The binder covers a largely hydrophobic patch of strands, together with the loops around it, on a peptidase C39 domain-containing protein from Cyanophyceae. All structures and outcomes described here are a model's predictions, unverified by experiment.

Target sequence: MSFLGQNQAKLSSWQFIEMWVDPTSDLPYVLMLVGDVDGSYKIYDPTEGYKIVYSEQDYEKVKDFLLEDEYVQIGNRYQEDERNPLVA

Starting design, a 71-residue minibinder: SPARRYHVAAIRSFLERLPGAPRLAARYARLFDRFWDLVQRVLNGDDEEEEDPENARLLRLIRARLARRRQ

Computed backbone of the complex, before any changes:
């Protein structure tokens, strides 16, 4: 018997989501960049759930973290304005 | 391919459990799936014309990255 944890996402107050991919290997890889309402910017590896891979208070630093490993953004940034964009 | 399906499923799971974002899960899983296909097209030497502007942008980026790697 397994009891799967009901770990709801800890990102209940996100402002936007971006998907970034690495095209430089024969196995493309994905990282998710999430901007939280608290002014932090976090990178997640979807295969690791909601553990924070990298976090900064400056979007350009988080973006540089991705760019140094040659990630590119695919799709548009998705903003969920209806989900309390000014409140955590 | 098993790796492709694994990453697509991981994207879906991540977004389906994120409050306010479940409707994005299929969209973003499909975007990554398409990205995988574009990488394969470049690796296979396919230069078929691409009508979608975003796919065309991605193909240019993939080609540029891979060209640098061959240096």
């Amino acid at each position: 018997m397994s009891f799967l944890g009901q770990n709801q996402a800890k990102l209940s107050s996100w402002q936007f989501i971006e998907m970034w991919v690495d095209p430089t290997s024969d196995l493309p890889y994905v990282l998710m960049l999430v901007g939280d309402v608290d002014g932090s910017y976090k990178i997640y590896d979807p295969t690791e759930g909601y553990k924070i891979v990298y976090s900064e208070q400056d979007y350009e630093k988080v973006k540089d973290f991705l760019l140094e490993d040659e990630y590119v953004q695919i799709g548009n940034r998705y903003q969920e304005d209806e989900r309390n964009p000014l409140v955590a | 391919s098993p790796a492709r399906r694994y990453h697509v499923a991981a994207i879906r799971s991540f977004l389906e459990r994120l409050p306010g974002a479940p409707r994005l899960a299929a969209r973003y899983a499909r975007l990554f799936d398409r990205f995988w296909d574009l990488v394969q097209r470049v690796l296979n030497g396919d230069d078929e014309e691409e009508e979608d502007p975003e796919n065309a942008r991605l193909l240019r980026l993939i080609r540029a990255r891979l060209a640098r790697r061959r240096q």

The binder's first two helices lie over target Met19, Val21, Val30 and Met32. Their connecting loop reaches target Trp14, and helix 3 runs past target Glu70. Substitutions always refer to the binder, and each mutant is made from the working design, the best so far.

Problem: Do F32Y and L43R sacrifice binding strength?

Solution: No, predicted strength improves, and this becomes the working design. In binder helix 2, Tyr32 keeps phenylalanine's contacts with target Val21, Pro28 and Val30, gives up Met19, and adds a hydrogen bond to the Pro28 backbone. Arg43 replaces an unengaged leucine and bonds to the backbone of target Pro23, Ser25 and Asp26. Either new hydrogen-bond donor could account for the gain.

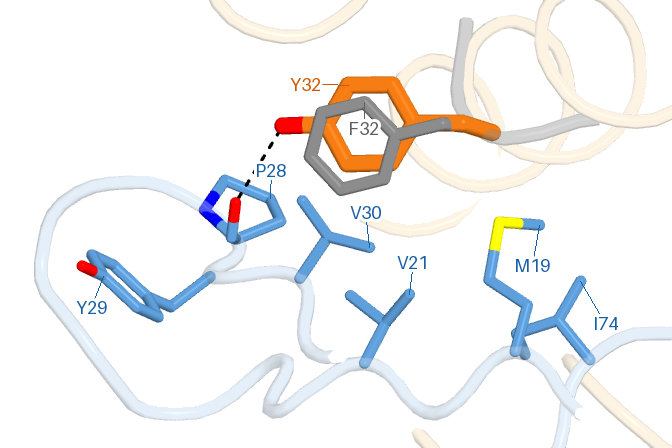
F32Y is shown with the old side chain gray, the new one orange, and target residues, including Val21, Pro28 and Val30, blue. Throughout, dashed lines are the polar contacts of just the one model drawn; the description keeps to bonds found in a majority of the models.

Problem: Any binding penalty from Y6W, H7D, A10L and R57Y?

Solution: Yes, a large predicted penalty. In binder helix 1, Trp6 and Leu10 still touch target Thr47, but position 6 loses its hydrogen bond to that residue's backbone and position 10 loses target Pro46. Neither Asp7 nor helix 3's Tyr57 engages the target steadily. The extra bulk may unseat helix 1.

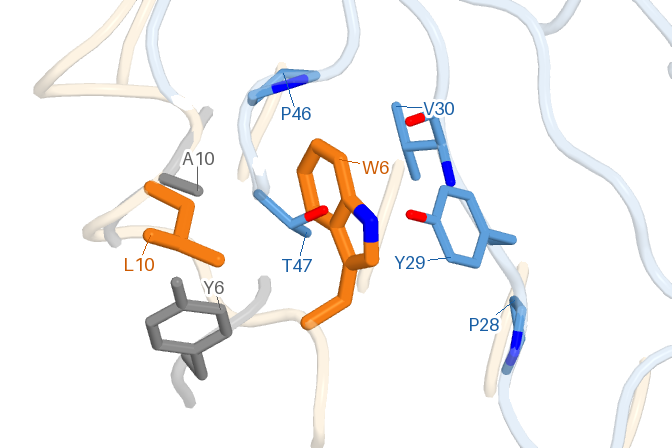
A10L and Y6W are shown with target Pro46 and Thr47.

Problem: Please excuse the basic question, but what do A21K, Y32T, F35W and W36R do to affinity?

Solution: They sharply reduce predicted affinity, and no reliable bound arrangement emerges. Beforehand, the binder's loop residue Ala21 touches target Trp14, while the helix 2 aromatics cover target Val21, Pro23, Leu27 and Pro28. Disrupting that hydrophobic cover is a plausible cause.

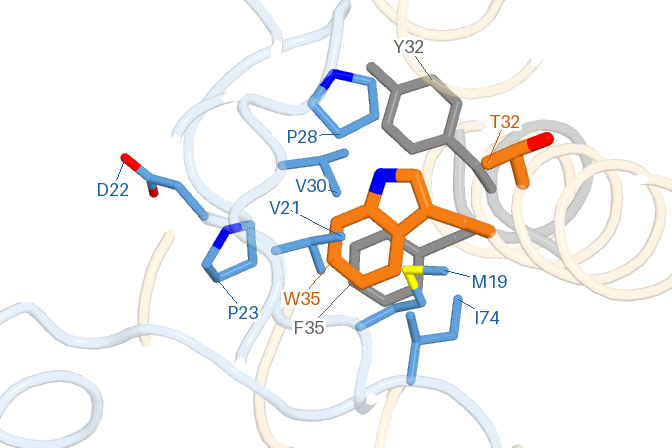
F35W and Y32T appear beside target Val21, Pro23 and Pro28.

Problem: Are H7N and A21S deleterious to binding?

Solution: No, they are predicted to be neutral, and the working design stays. Binder Asn7, like histidine, only grazes target Pro28 and Thr47. Binder Ser21 loses alanine's contact with target Trp14, perhaps offset by new packing elsewhere, such as binder Ile11 against target Met19.

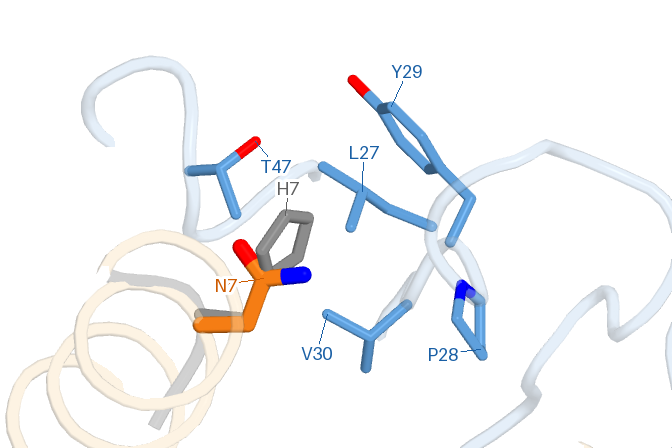
H7N is drawn with target Pro28, Val30 and Thr47.

Problem: Do Y28V and Y32L leave binding intact?

Solution: No, they severely impair modelled binding. In binder helix 2, Val28 keeps target Met19 but loses Met32 and the hydrogen bond to the Asn76 backbone. Leu32 merely brushes target Val21 and Val30 and loses the bond to Pro28. These smaller side chains probably leave the hydrophobic strands poorly covered.

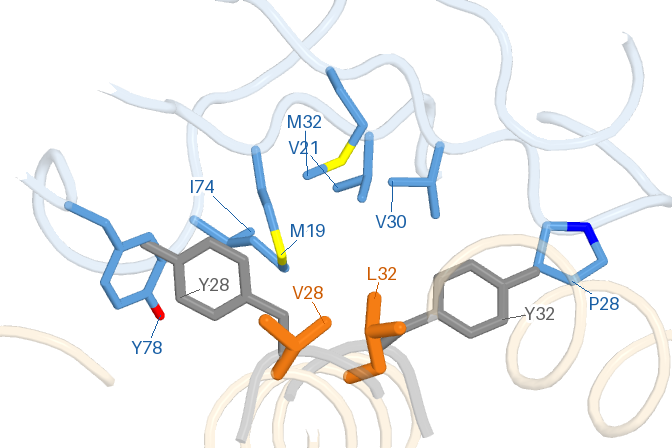
Y32L and Y28V are shown with target Met19, Val21, Val30 and Met32.

Problem: Do A10M and L31M sacrifice binding strength?

Solution: Yes, predicted strength falls. Binder Met10 touches target Pro46 and Thr47 just as alanine does, while Met31 in helix 2 packs more closely against target Met19, Ile74 and Gly75. However, binder Tyr6 and Tyr28 lose their hydrogen bonds to the target backbone, suggesting that the longer side chains shift the fit.

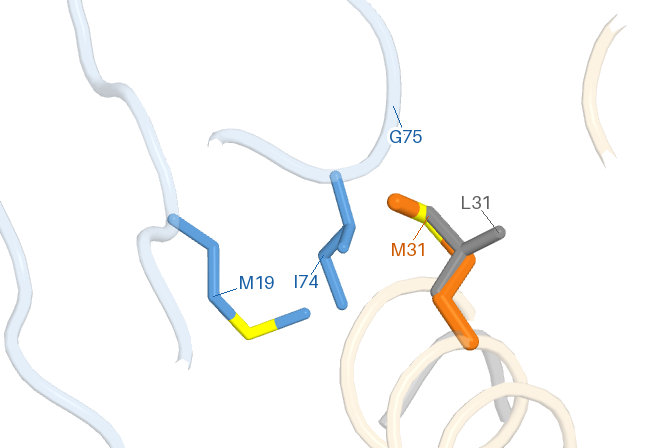
L31M appears with target Met19, Ile74 and Gly75.

Problem: Any binding penalty from L18T, L31K, L61M and L66A?

Solution: None is predicted, and no bonus either, so they are not kept. In the binder loop, Thr18 trades target Ile17 for Leu11, Trp14 and hydrogen bonding to Tyr50. Lys31 settles against target Gly75. In helix 3, Met61 packs against target Val72, while Ala66 loses target Thr24. Gains and losses may cancel.

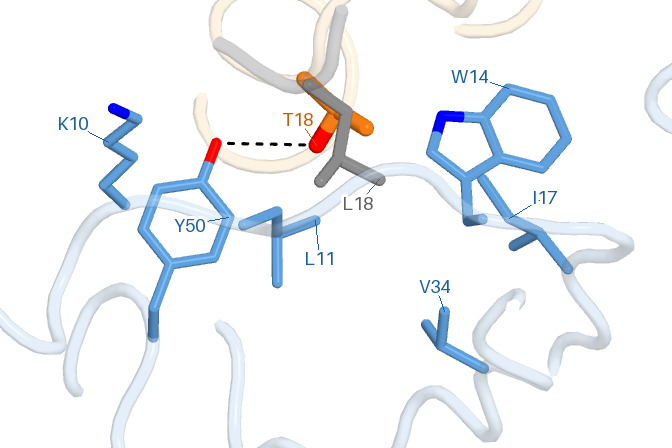
L18T is drawn among target Leu11, Trp14, Ile17 and Tyr50.

Problem: What do H7Q and L18M do to affinity for the target?

Solution: They raise predicted affinity, and both join the working design. Where histidine only skims the surface, binder Gln7 hydrogen-bonds to the backbone of target Val30. Binder Met18 keeps leucine's contact with target Ile17 and adds Trp14 and Val34. Glutamine's reach and methionine's flexibility may both help, though their effects are not separated.

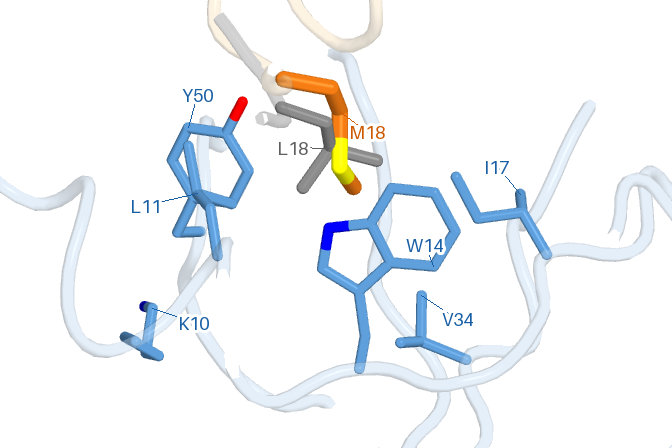
L18M is shown with target Trp14, Ile17 and Val34.

Problem: Are I11V, R17V, Y28V and L66N deleterious to binding?

Solution: Yes, strongly so in the prediction. Binder Val11 keeps target Val30 but exchanges Met32 for Pro46, and Val17 still touches target Tyr50. Val28 loses the bond to target Asn76, and Asn66 loosens against target Thr24. Y28V again accompanies a large loss, which makes it a suspect without isolating it.

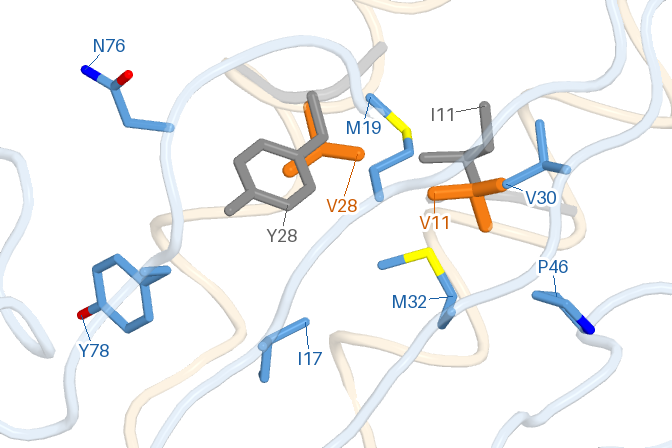
I11V and Y28V appear with target Met19, Val30, Met32 and Asn76.

Problem: Do Y28R, Y32N, L58Q and R65K leave binding intact?

Solution: No, predicted binding is badly impaired, and the binder cannot be placed with confidence. Charged or polar residues replace the tyrosines covering target Met19, Val21 and Pro28, probably a poor match for that greasy surface. Helix 3 may contribute too: its Leu58 is marginal beforehand, but its Arg65 forms a salt bridge with target Glu70.

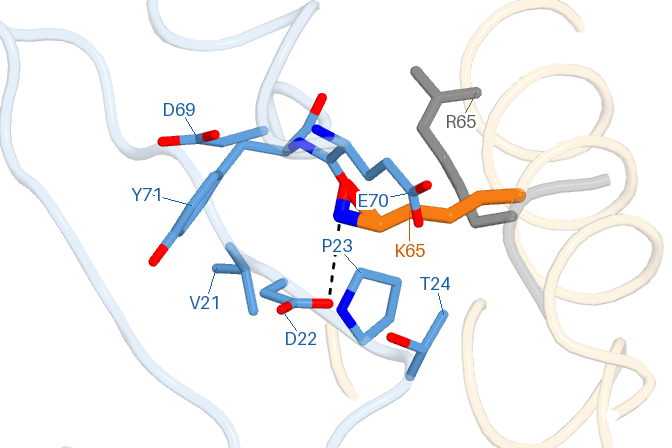
R65K is drawn with target Pro23, Glu70 and Tyr71.

Problem: Do G20V, L31A, D46E and E51K sacrifice binding strength?

Solution: No, computed strength improves, and all four are carried forward. In the binder loop, Val20 packs against target Trp14 and Tyr78, where glycine offers no side chain. Nearby, binder Ala21 gains packing and a backbone hydrogen bond with target Tyr78, and binder Arg27 bonds to the backbone of target Gly75. Binder position 31 stays marginal, and 46 and 51 make no lasting contact. The loop offers the most visible explanation, although the smaller Ala31 may also help.

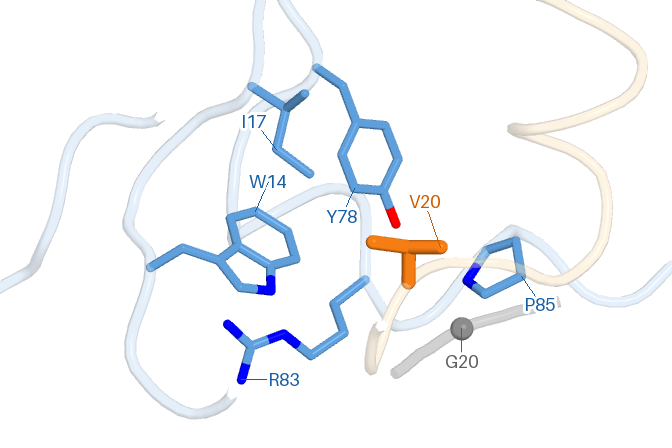
G20V is shown with target Trp14, Tyr78 and Arg83.

Problem: Any binding penalty from R17W and R27W?

Solution: Yes, a penalty is predicted. Binder Trp17 extends helix 1's contact from target Tyr50 to Lys10, Leu11 and Tyr44 as well. In helix 2, Trp27 touches target Leu86 but forfeits arginine's bond to Gly75 and salt bridge with Glu82. Binder Gln7 also loses its bond to target Val30. The polar losses seem to outweigh the added packing.

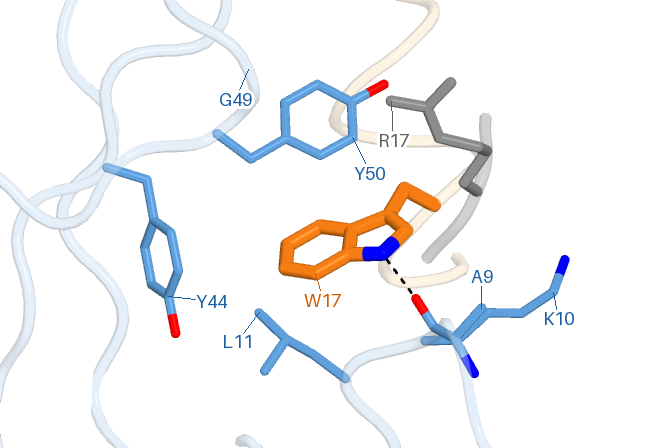
R17W appears with target Lys10, Leu11, Tyr44 and Tyr50.

Problem: A basic question, but what do R27M and Y32F do to affinity?

Solution: They reduce predicted affinity. Uncharged Met27 loses the binder's links to target Gly75 and Glu82. Phe32 still covers target Val21, Pro28 and Val30 and adds Met19, but lacks the hydroxyl that bonds to the Pro28 backbone. Either polar loss could be responsible.

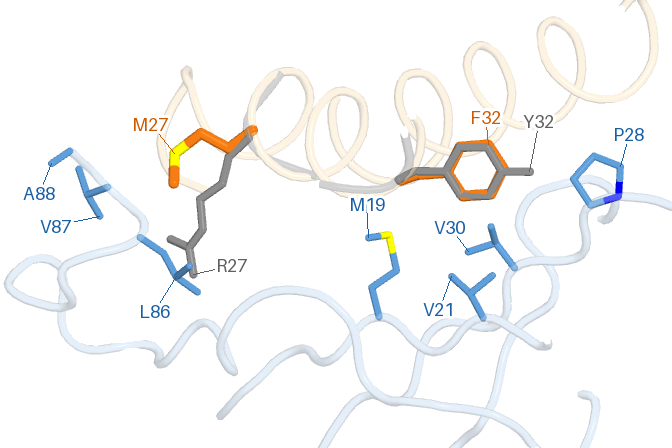
Y32F and R27M are drawn with target Val21, Pro28, Val30 and Leu86.

Problem: Are Q7S, R17N, A21S and Y32F deleterious to binding?

Solution: Yes, they are modelled as deleterious. Binder Ser7 loses glutamine's packing and its bond to target Val30, and Asn17 hardly reaches target Tyr50. Ser21 lets go of target Tyr78 and Pro85, while Phe32 again lacks the bond to target Pro28. The cost may be spread over several sites.

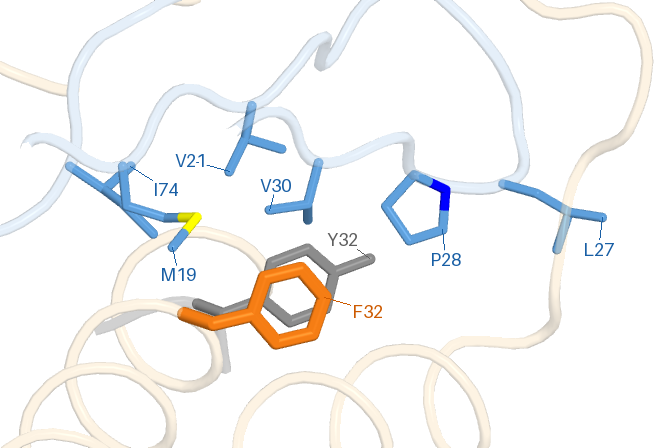
Y32F is shown beside target Val21, Pro28 and Val30.

Problem: Do Y28M and R65A leave binding intact?

Solution: Yes, predicted binding is essentially untouched, and the working design stands. Binder Met28 loses tyrosine's hydrogen bonds but still covers target Met19 and Met32, and packs against Tyr78. Set beside the valine and arginine mutants, this suggests that hydrophobic reach matters most here. Binder Ala65 gives up the salt bridge with target Glu70, and the contacts do not explain why no net cost appears.

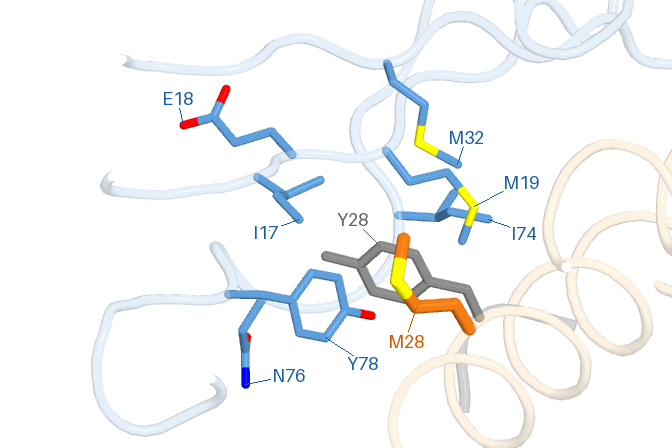
Y28M appears with target Met19, Met32, Asn76 and Tyr78.

Problem: Do S13A and A21D sacrifice binding strength?

Solution: No, predicted strength is preserved, though neither is adopted. Position 13 in binder helix 1 only grazes target Tyr50 either way. Binder Asp21 loses target Pro85 but keeps its packing and hydrogen bond with Tyr78. That bond uses the binder's backbone, so it can survive a new side chain, although it disappears in the earlier mutant containing Q7S and A21S.

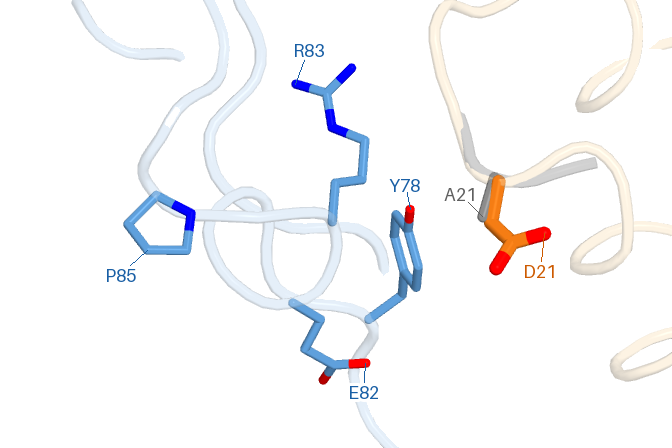
A21D is drawn with target Tyr78 and Pro85.

Problem: Any binding penalty from R27L and A31L?

Solution: Yes, there is a computed penalty. Binder Leu27 cannot make arginine's polar links to target Gly75 and Glu82, and Leu31 adds no firm contact. Binder Gln7 also loses its bond to target Val30. Tryptophan, methionine and leucine at binder position 27 all accompany losses, pointing to a role for arginine, though none is tested alone.

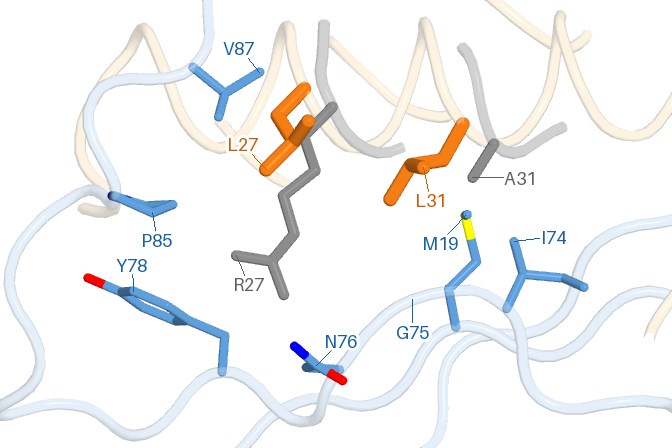
R27L and A31L are shown with target Met19, Ile74 and Gly75.

Problem: What do I11F, F14Y, P19S and R43N do to affinity for the target?

Solution: They greatly reduce predicted affinity, leaving no trustworthy model of the complex. In the working design, Ile11 and Phe14 both pack against target Met32 and its neighbours, Pro19 rests on target Ser12 and Trp14, and Arg43 bonds to target Pro23 and Ser25. Crowding beneath helix 1, a looser loop and asparagine's shorter reach are all possible causes.

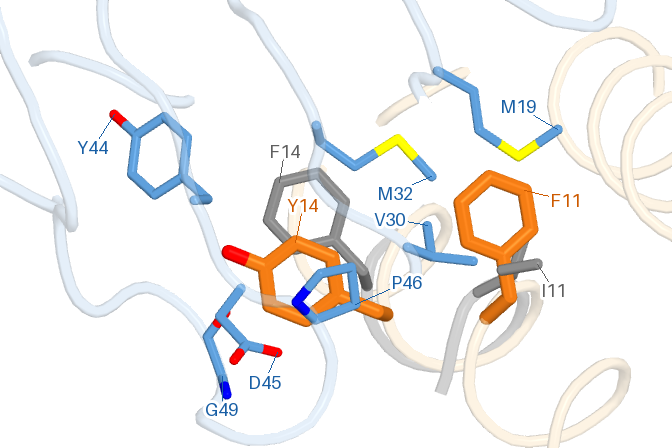
F14Y and I11F are laid onto the working design's pose, with target Val30, Met32, Tyr44 and Pro46.

The best design overall carries H7Q, L18M, G20V, L31A, F32Y, L43R, D46E and E51K. It is predicted to bind far better than the starting design, with a confidently modelled interface.

Final sequence: SPARRYQVAAIRSFLERMPVAPRLAARYARAYDRFWDLVQRVRNGEDEEEKDPENARLLRLIRARLARRRQ

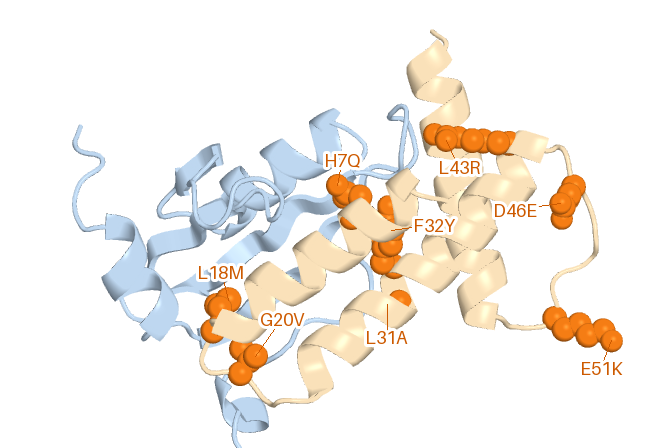
The final complex shows the target in pale blue, the binder in pale orange, and side chains that differ from the start as orange spheres.

The predictions favor a binder that covers the target's hydrophobic centre with well-fitted side chains: Ile11 and Phe14 on helix 1, and Tyr32, Phe35 and Trp36 on helix 2, with tyrosine or methionine at position 28. In the binder's loop they favor hydrophobic Met18 and Val20 against target Trp14. Around this core they favor side chains that donate hydrogen bonds to the target's backbone: Gln7 to target Val30, Tyr32 to target Pro28, Arg43 to target Pro23 and Ser25, and Arg27 to target Gly75, with a salt bridge to target Glu82 as well.

Because the substitutions come in groups, these preferences remain inferences. Binder positions 13 and 65 appear to tolerate alanine. The predictions argue against short or charged replacements for the helix 2 aromatics, added bulk at positions 10 and 11, and trading Arg27 or the Tyr32 hydroxyl for purely hydrophobic surface.